The target is the PTS HPr component phosphorylation site from Clostridia, possibly one domain of a larger protein: MYCTDIFLPNLEDVKNFVDMTSKYKSLPINLVSDKYVIDAHSIIGIISLDITKPIALKIDSEDVPQSFLVDIEPYIYKNA

The starting design is an 85-residue minibinder: MSEEEERAIRIGERIANKLESGEAEENYEYALSMSLEEFDRKLKKLPNYSLENISKVLRKYRGKPMEEIMKVIAEEFREELEAIQ

The site centres on a hydrophobic patch formed by the target's Ile43, Ile44 and Ile47, flanked by Ser42 and Ser48. A neighbouring target helix adds Leu11, Lys15, Val18 and Asp19. The binder covers this surface mainly with its third and fourth helices, with some help from the fifth.

All structures and outcomes here are model predictions, and experiments might tell a different story. Each round makes one or more swaps in the baseline, the best design up to that point.

## Round 1: Ile9→Phe, Leu43→Trp and Leu51→Asp

The binder's Leu43, in helix 3, rests against target Ile43 and Ile44, while its Leu51, in helix 4, lies against target Lys15. Ile9, in helix 1, has no regular contact with the target. After swaps to tryptophan, aspartate and phenylalanine respectively, predicted binding deteriorates.

The variant cannot be placed reliably on the target. Tryptophan may crowd the isoleucines, and aspartate brings a charge near hydrophobic side chains, but no single swap can be blamed. The starting design remains the baseline.

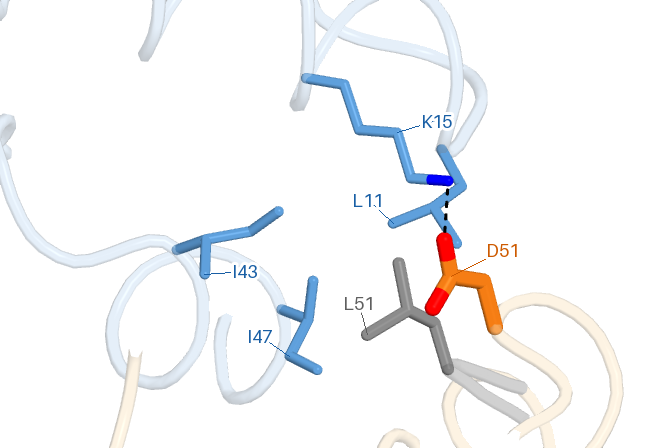
Leu51→Asp, with the old side chain in gray, the new one in orange, and target Leu11, Lys15, Ile43 and Ile47 in blue. The close-ups each come from a single predicted structure, whose polar contacts are dashed; only those that persist from model to model count as bonds in the text.

## Round 2: Ile54→His, Ser55→Ile and Met66→Gln

These swaps replace residues that only graze the target. Binder Ile54 and Ser55, in helix 4, brush target Ile47, and Met66, in helix 5, brushes target Ile44 and Gly45. The variant is predicted to lose affinity.

No dependable bound arrangement emerges. Histidine could be too polar beside Ile47, or isoleucine too bulky at position 55, though the effects cannot be separated. All three swaps are dropped.

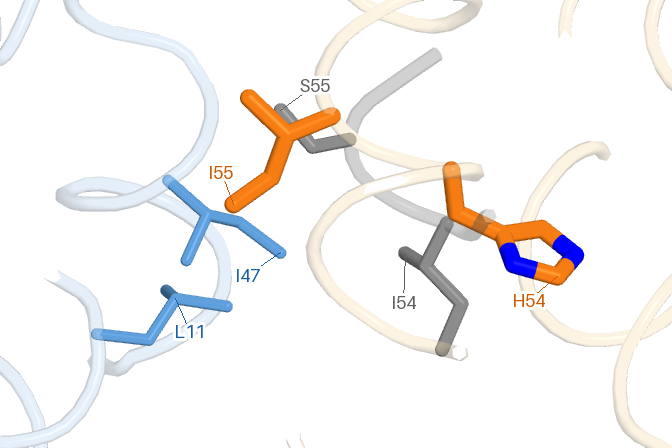
Ser55→Ile and Ile54→His, shown with target Leu11 and Ile47.

## Round 3: Leu58→Asp

Leu58, in the binder's helix 4, sits against target Ile47 and Ser48. In the model, the binder bearing aspartate here sticks to the target worse than the baseline.

Its position on the target becomes uncertain. A likely reason is that a carboxylate beside the isoleucine patch must shed water without a positive partner to repay the cost. Leucine stays.

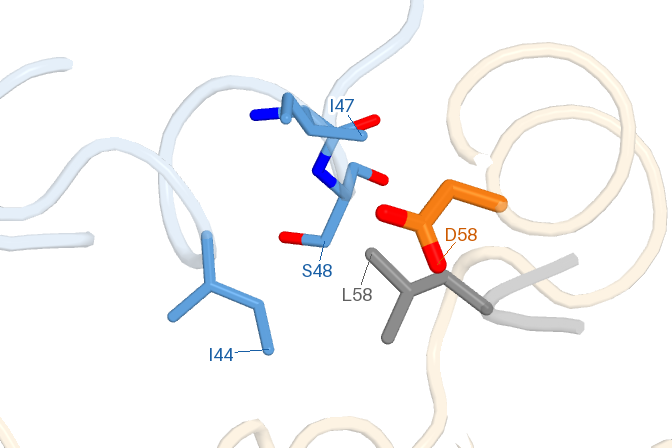
Leu58→Asp, shown with target Ile44, Ile47 and Ser48.

## Round 4: Ser55→Ala

This swap removes the hydroxyl from binder Ser55, which only skims target Ile47. It is expected to raise affinity for the target.

Ala55 settles against Ile47. Elsewhere, binder Asn48 gains contact with target Leu11, and binder Arg62 with target Tyr36. Alanine favors helices and offers a small nonpolar surface, either of which could help. The bulkier isoleucine came with other swaps in round 2, so a size limit is only a possibility. Ala55 joins the baseline.

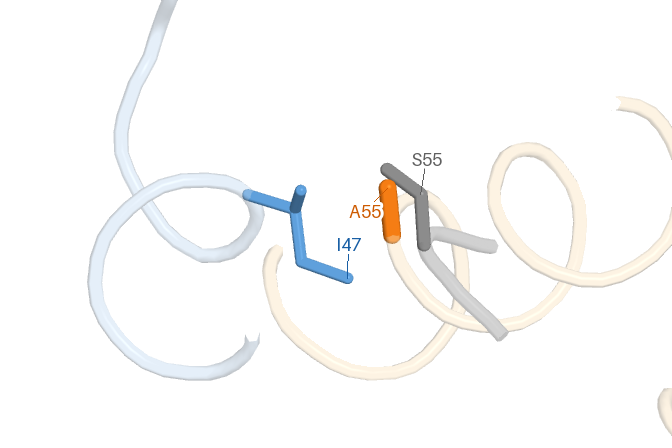
Ser55→Ala beside target Ile47.

## Round 5: Glu37→Phe

Glu37, in the binder's helix 3, forms a salt bridge with target Lys25, outside the central patch. With phenylalanine in its place, computed binding deteriorates sharply.

The model finds no convincing complex. An aromatic ring cannot replace the charge pairing and may leave a greasy group exposed to water, so this peripheral position seems to need its polar character. Glu37 is retained.

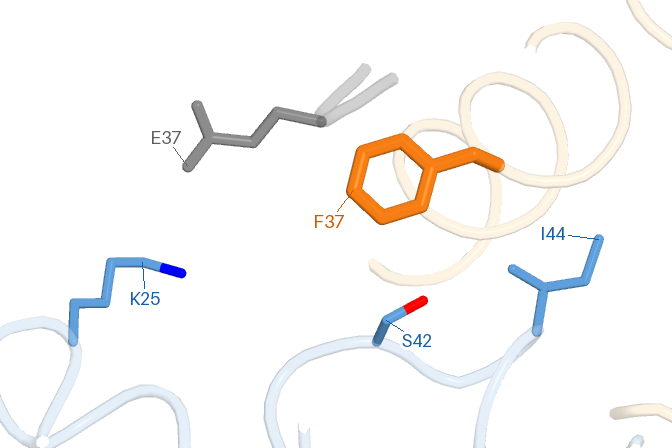
Glu37→Phe, with the variant laid onto the earlier design's pose, and target Lys25, Ser42 and Ile44.

## Round 6: Asn48→Pro

Near the start of helix 4, binder Asn48 touches target Leu11 and hydrogen-bonds to target Lys15. The proline variant loses affinity in the prediction.

Pro48 makes only glancing contact with Leu11, and the hydrogen bond is gone. The cost may come from weakening both interactions with nothing in return, or from proline's constraint on the backbone. The baseline is unchanged.

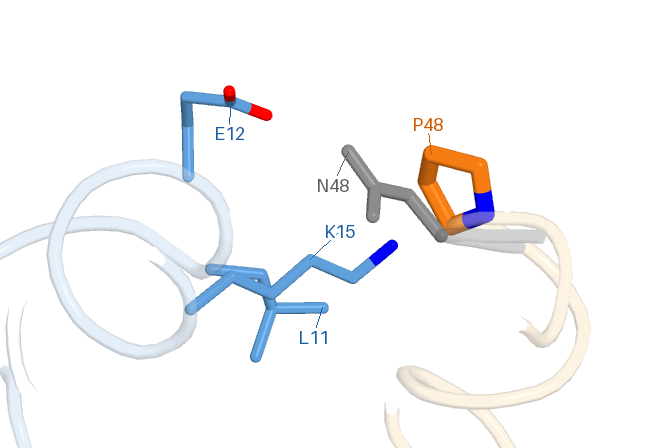
Asn48→Pro, shown with target Leu11, Glu12 and Lys15.

## Round 7: Leu43→Gln

In the current baseline, binder Leu43 presses against target Ile44. The binder bearing glutamine here is predicted to stick far worse than the baseline.

It has no well-defined place on the target. Glutamine is roughly leucine's size, which points to polarity as the problem: an isoleucine side chain offers an amide no hydrogen bonds. Leu43 stays.

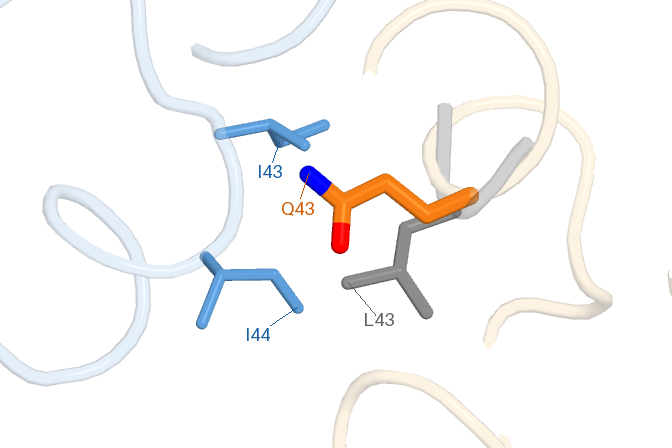
Leu43→Gln, shown with target Ile43 and Ile44.

## Round 8: Asp40→Glu

Binder Asp40, in helix 3, lies against target Ser42 and hydrogen-bonds to it and to the backbone of target Ile43. Lengthening it to glutamate is expected to raise affinity.

Glu40 keeps those interactions and also rests on target Ile43 and Ile44. The extra methylene probably lets it cover hydrophobic surface while its carboxylate still reaches the start of the target helix, where free backbone NH groups welcome a negative charge. Glu40 is carried forward.

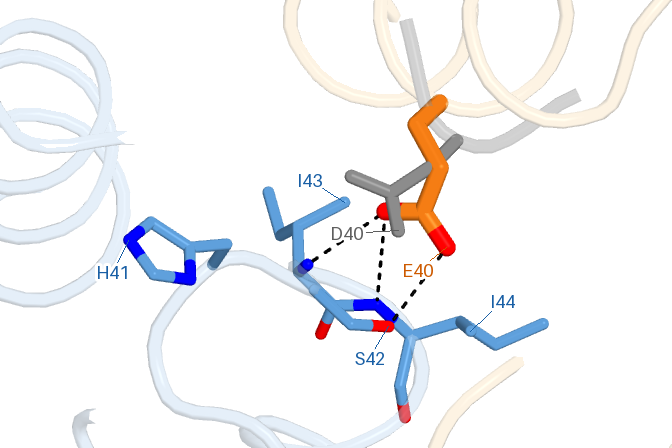
Asp40→Glu, shown with target His41, Ser42, Ile43 and Ile44.

## Round 9: Asn48→Glu

Binder Asn48, still touching target Leu11 and bonded to target Lys15, now becomes glutamate. Predicted binding remains comparable.

Glu48 keeps the Leu11 contact and trades the Lys15 bond for one to the backbone of target Glu12. It also sits near that residue's negative charge, so gains and penalties may cancel. The Lys15 bond from this position appears replaceable, but with no clear gain the baseline keeps Asn48.

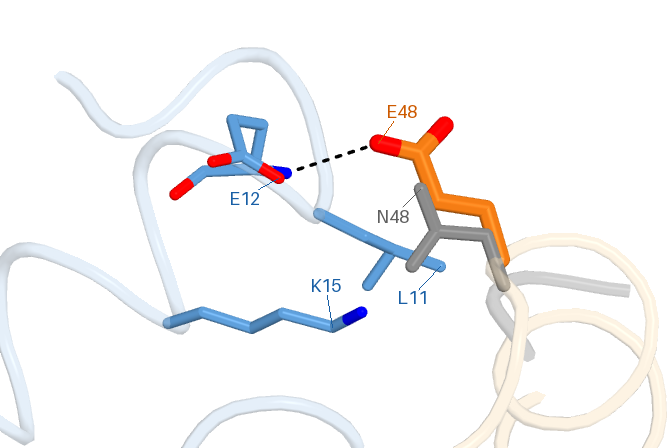
Asn48→Glu, shown with target Leu11, Glu12 and Lys15.

## Round 10: Leu58→Phe

Binder Leu58 now contacts target Ile44, Ile47 and Ser48. The variant with a larger, aromatic phenylalanine is predicted to lose affinity.

Phe58 holds on to Ile44 alone. Binder Leu51 picks up target Leu11, but Asn48 loses it, and Glu40 loses its bond to the target's Ile43 backbone. The ring seems to fit poorly and nudge the rest of the interface, suggesting that hydrophobicity alone is not enough. The swap is discarded.

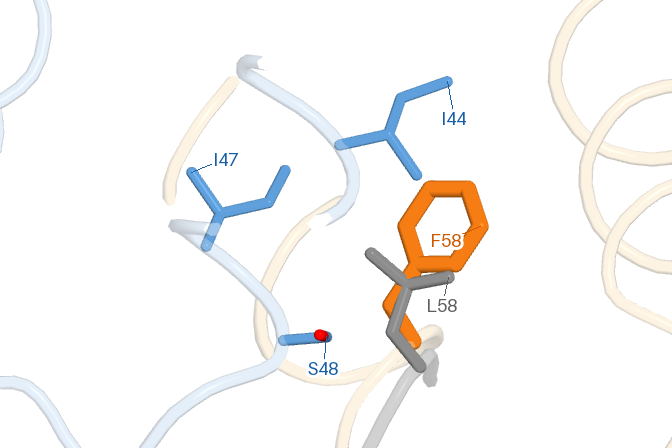
Leu58→Phe, shown with target Ile44, Ile47 and Ser48.

## Round 11: Glu40→Lys

Binder Glu40 hydrogen-bonds to target Ser42 and the Ile43 backbone while lying against Ile43 and Ile44. After the charge is reversed with lysine, modelled binding deteriorates.

Lys40 merely brushes Ser42 and Ile43. Its ammonium group cannot accept hydrogen bonds, which supports the idea that length helps here only with a suitable acceptor at the tip. Glu40 remains.

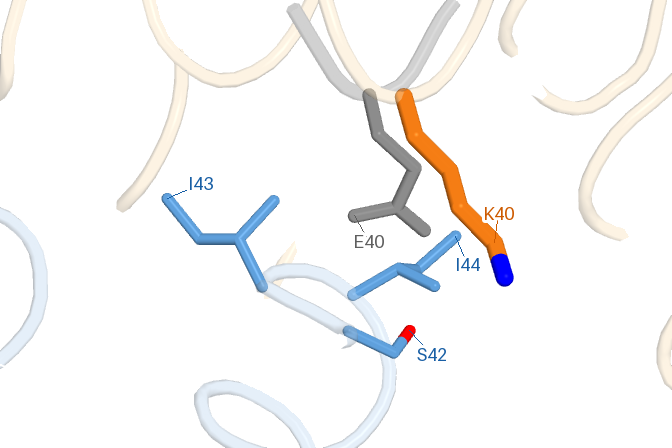
Glu40→Lys, shown with target Ser42, Ile43 and Ile44.

## Round 12: Glu40→Gln, Lys44→Arg and Leu51→Phe

Along with Glu40, the partner of target Ser42, this round replaces binder Lys44, which touches target Val18 and Ile43 and forms a salt bridge with Asp19. It also replaces binder Leu51, now in light contact with target Leu11, Lys15, Ile43 and Ile47. The resulting binder is predicted to stick far worse than the baseline.

There is no trustworthy complex to inspect. Losing the charge at 40, reshaping the charged tip at 44 and adding bulk at 51 could each contribute. None of the swaps is kept.

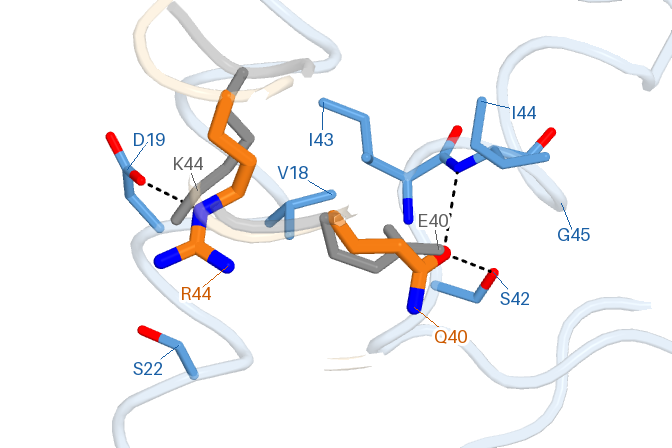
Glu40→Gln and Lys44→Arg, with target residues including Val18, Asp19, Ser42, Ile43 and Ile44.

## Round 13: Leu36→Phe

Leu36, in the binder's helix 3, makes no lasting contact with the target. Swapping it for phenylalanine is expected to raise affinity.

Phe36 reaches target Ile44. The ring probably spans a gap that leucine leaves open, whereas at position 58 it entered space that was already filled. Phe36 becomes part of the baseline.

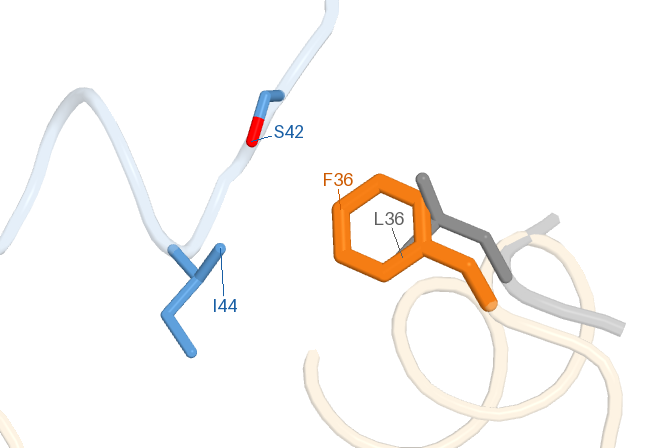
Leu36→Phe, shown with target Ser42 and Ile44.

## Round 14: Ile15→Val, Leu58→Ala and Gly63→Asp

Binder Leu58 lies against target Ile44, Ile47 and Ser48. Neither Ile15, in helix 1, nor Gly63, in the loop after helix 4, consistently touches the target. The variant with all three swaps gains predicted affinity.

Asp63 forms a salt bridge with target Lys35 and a hydrogen bond to Tyr36. Ala58 touches only Ser48, and Val15 stays out of contact. Binder Leu51, Arg62 and Met66 gain packing against target Leu11, Ser48 and Ile44 respectively, while Asn48 loses Leu11.

The new polar contacts are a plausible source of the gain, and a smaller residue at 58 may let its neighbours settle closer. No variant separates these effects, and the swaps go forward together.

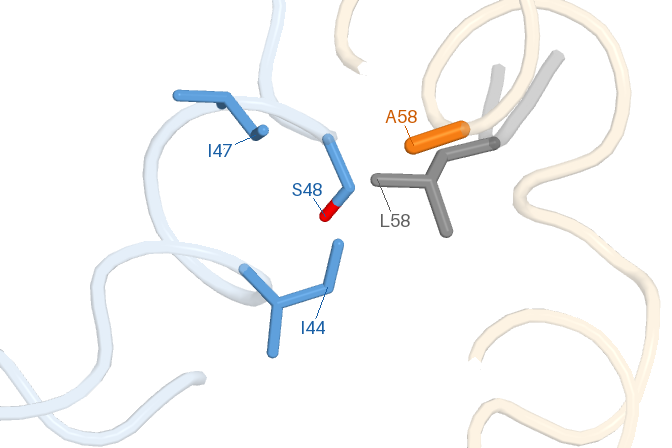
Leu58→Ala, shown with target Ile44, Ile47 and Ser48.

## Round 15: Tyr61→Phe

Tyr61, in the binder's helix 4, has no stable contact with the target, and this swap removes only its hydroxyl. The binder bearing it is predicted to stick about as well as the baseline.

Phe61 also stays clear of the target, which probably explains the indifference. Binder Arg62 loses its packing against target Ser48 at no evident cost. The baseline keeps Tyr61.

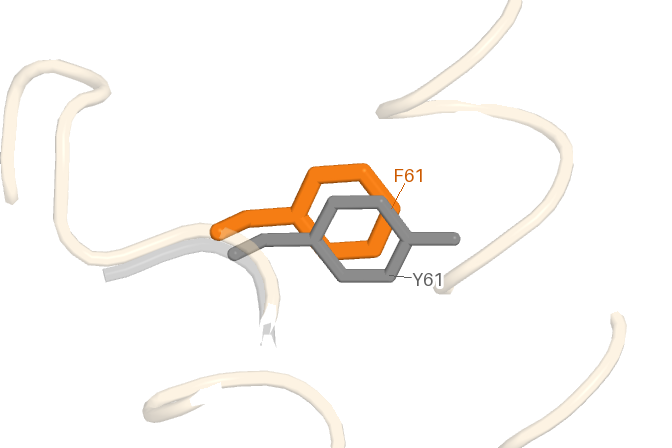
Tyr61→Phe, with no target residue close enough to draw.

## Round 16: Ser50→Ile

Binder Ser50, also in helix 4, has no regular partner on the target. Replacing it with isoleucine is expected to raise affinity.

Ile50 makes no consistent contact either, and binder Glu52 loses its contact with target Leu11. The contacts do not explain the gain. Ile50 enters the baseline.

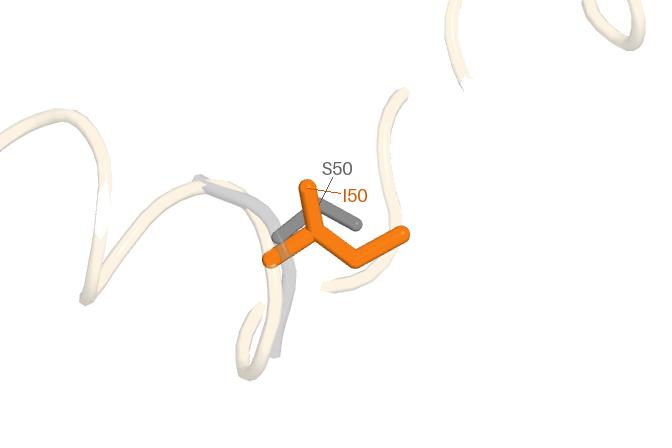
Ser50→Ile, with no target residue near enough to show.

## What this target wants

The best design comes from round 16 and is predicted to bind far better than the start. It carries Ile15→Val, Leu36→Phe, Asp40→Glu, Ser50→Ile, Ser55→Ala, Leu58→Ala and Gly63→Asp.

Its sequence is: MSEEEERAIRIGERVANKLESGEAEENYEYALSMSFEEFERKLKKLPNYILENIAKVARKYRDKPMEEIMKVIAEEFREELEAIQ

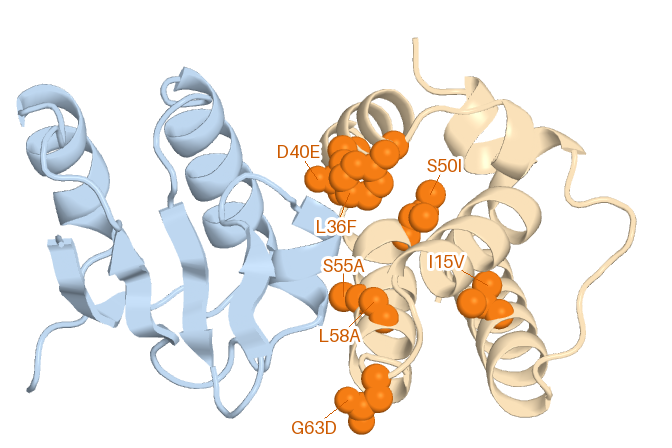
The final complex, with the target in pale blue, the binder in pale orange, and side chains that differ from the start as orange spheres.

The predictions favor a fitted, nonpolar cover over the target's isoleucines. In the confidently modelled final interface, binder Phe36, Phe39, Leu43 and Met66 gather around target Ile44, with Leu43 and Lys44 against Ile43. Helix 4 offers small side chains, Ala55 to target Ile47 and Ala58 to Ser48, while Leu51 meets target Leu11 and Lys15.

Around that core, they favor matched polar groups. Glutamate is the best residue tried at binder position 40, where it bonds to target Ser42 and the adjacent backbone. Glu37 is worth keeping, and position 48 accepts asparagine or glutamate. Binder Arg62 bonds to target Tyr36 and Ser48, and Asp63 to Lys35 and Tyr36, although Asp63 and Ala58 are supported only as part of a combined change.

The predictions argue against glutamine in place of the hydrophobic Leu43, aspartate or phenylalanine at 58, lysine at 40, proline at 48 and phenylalanine at 37. Extra bulk appears useful where it closes a gap, as at 36, and is best avoided where the surfaces already meet.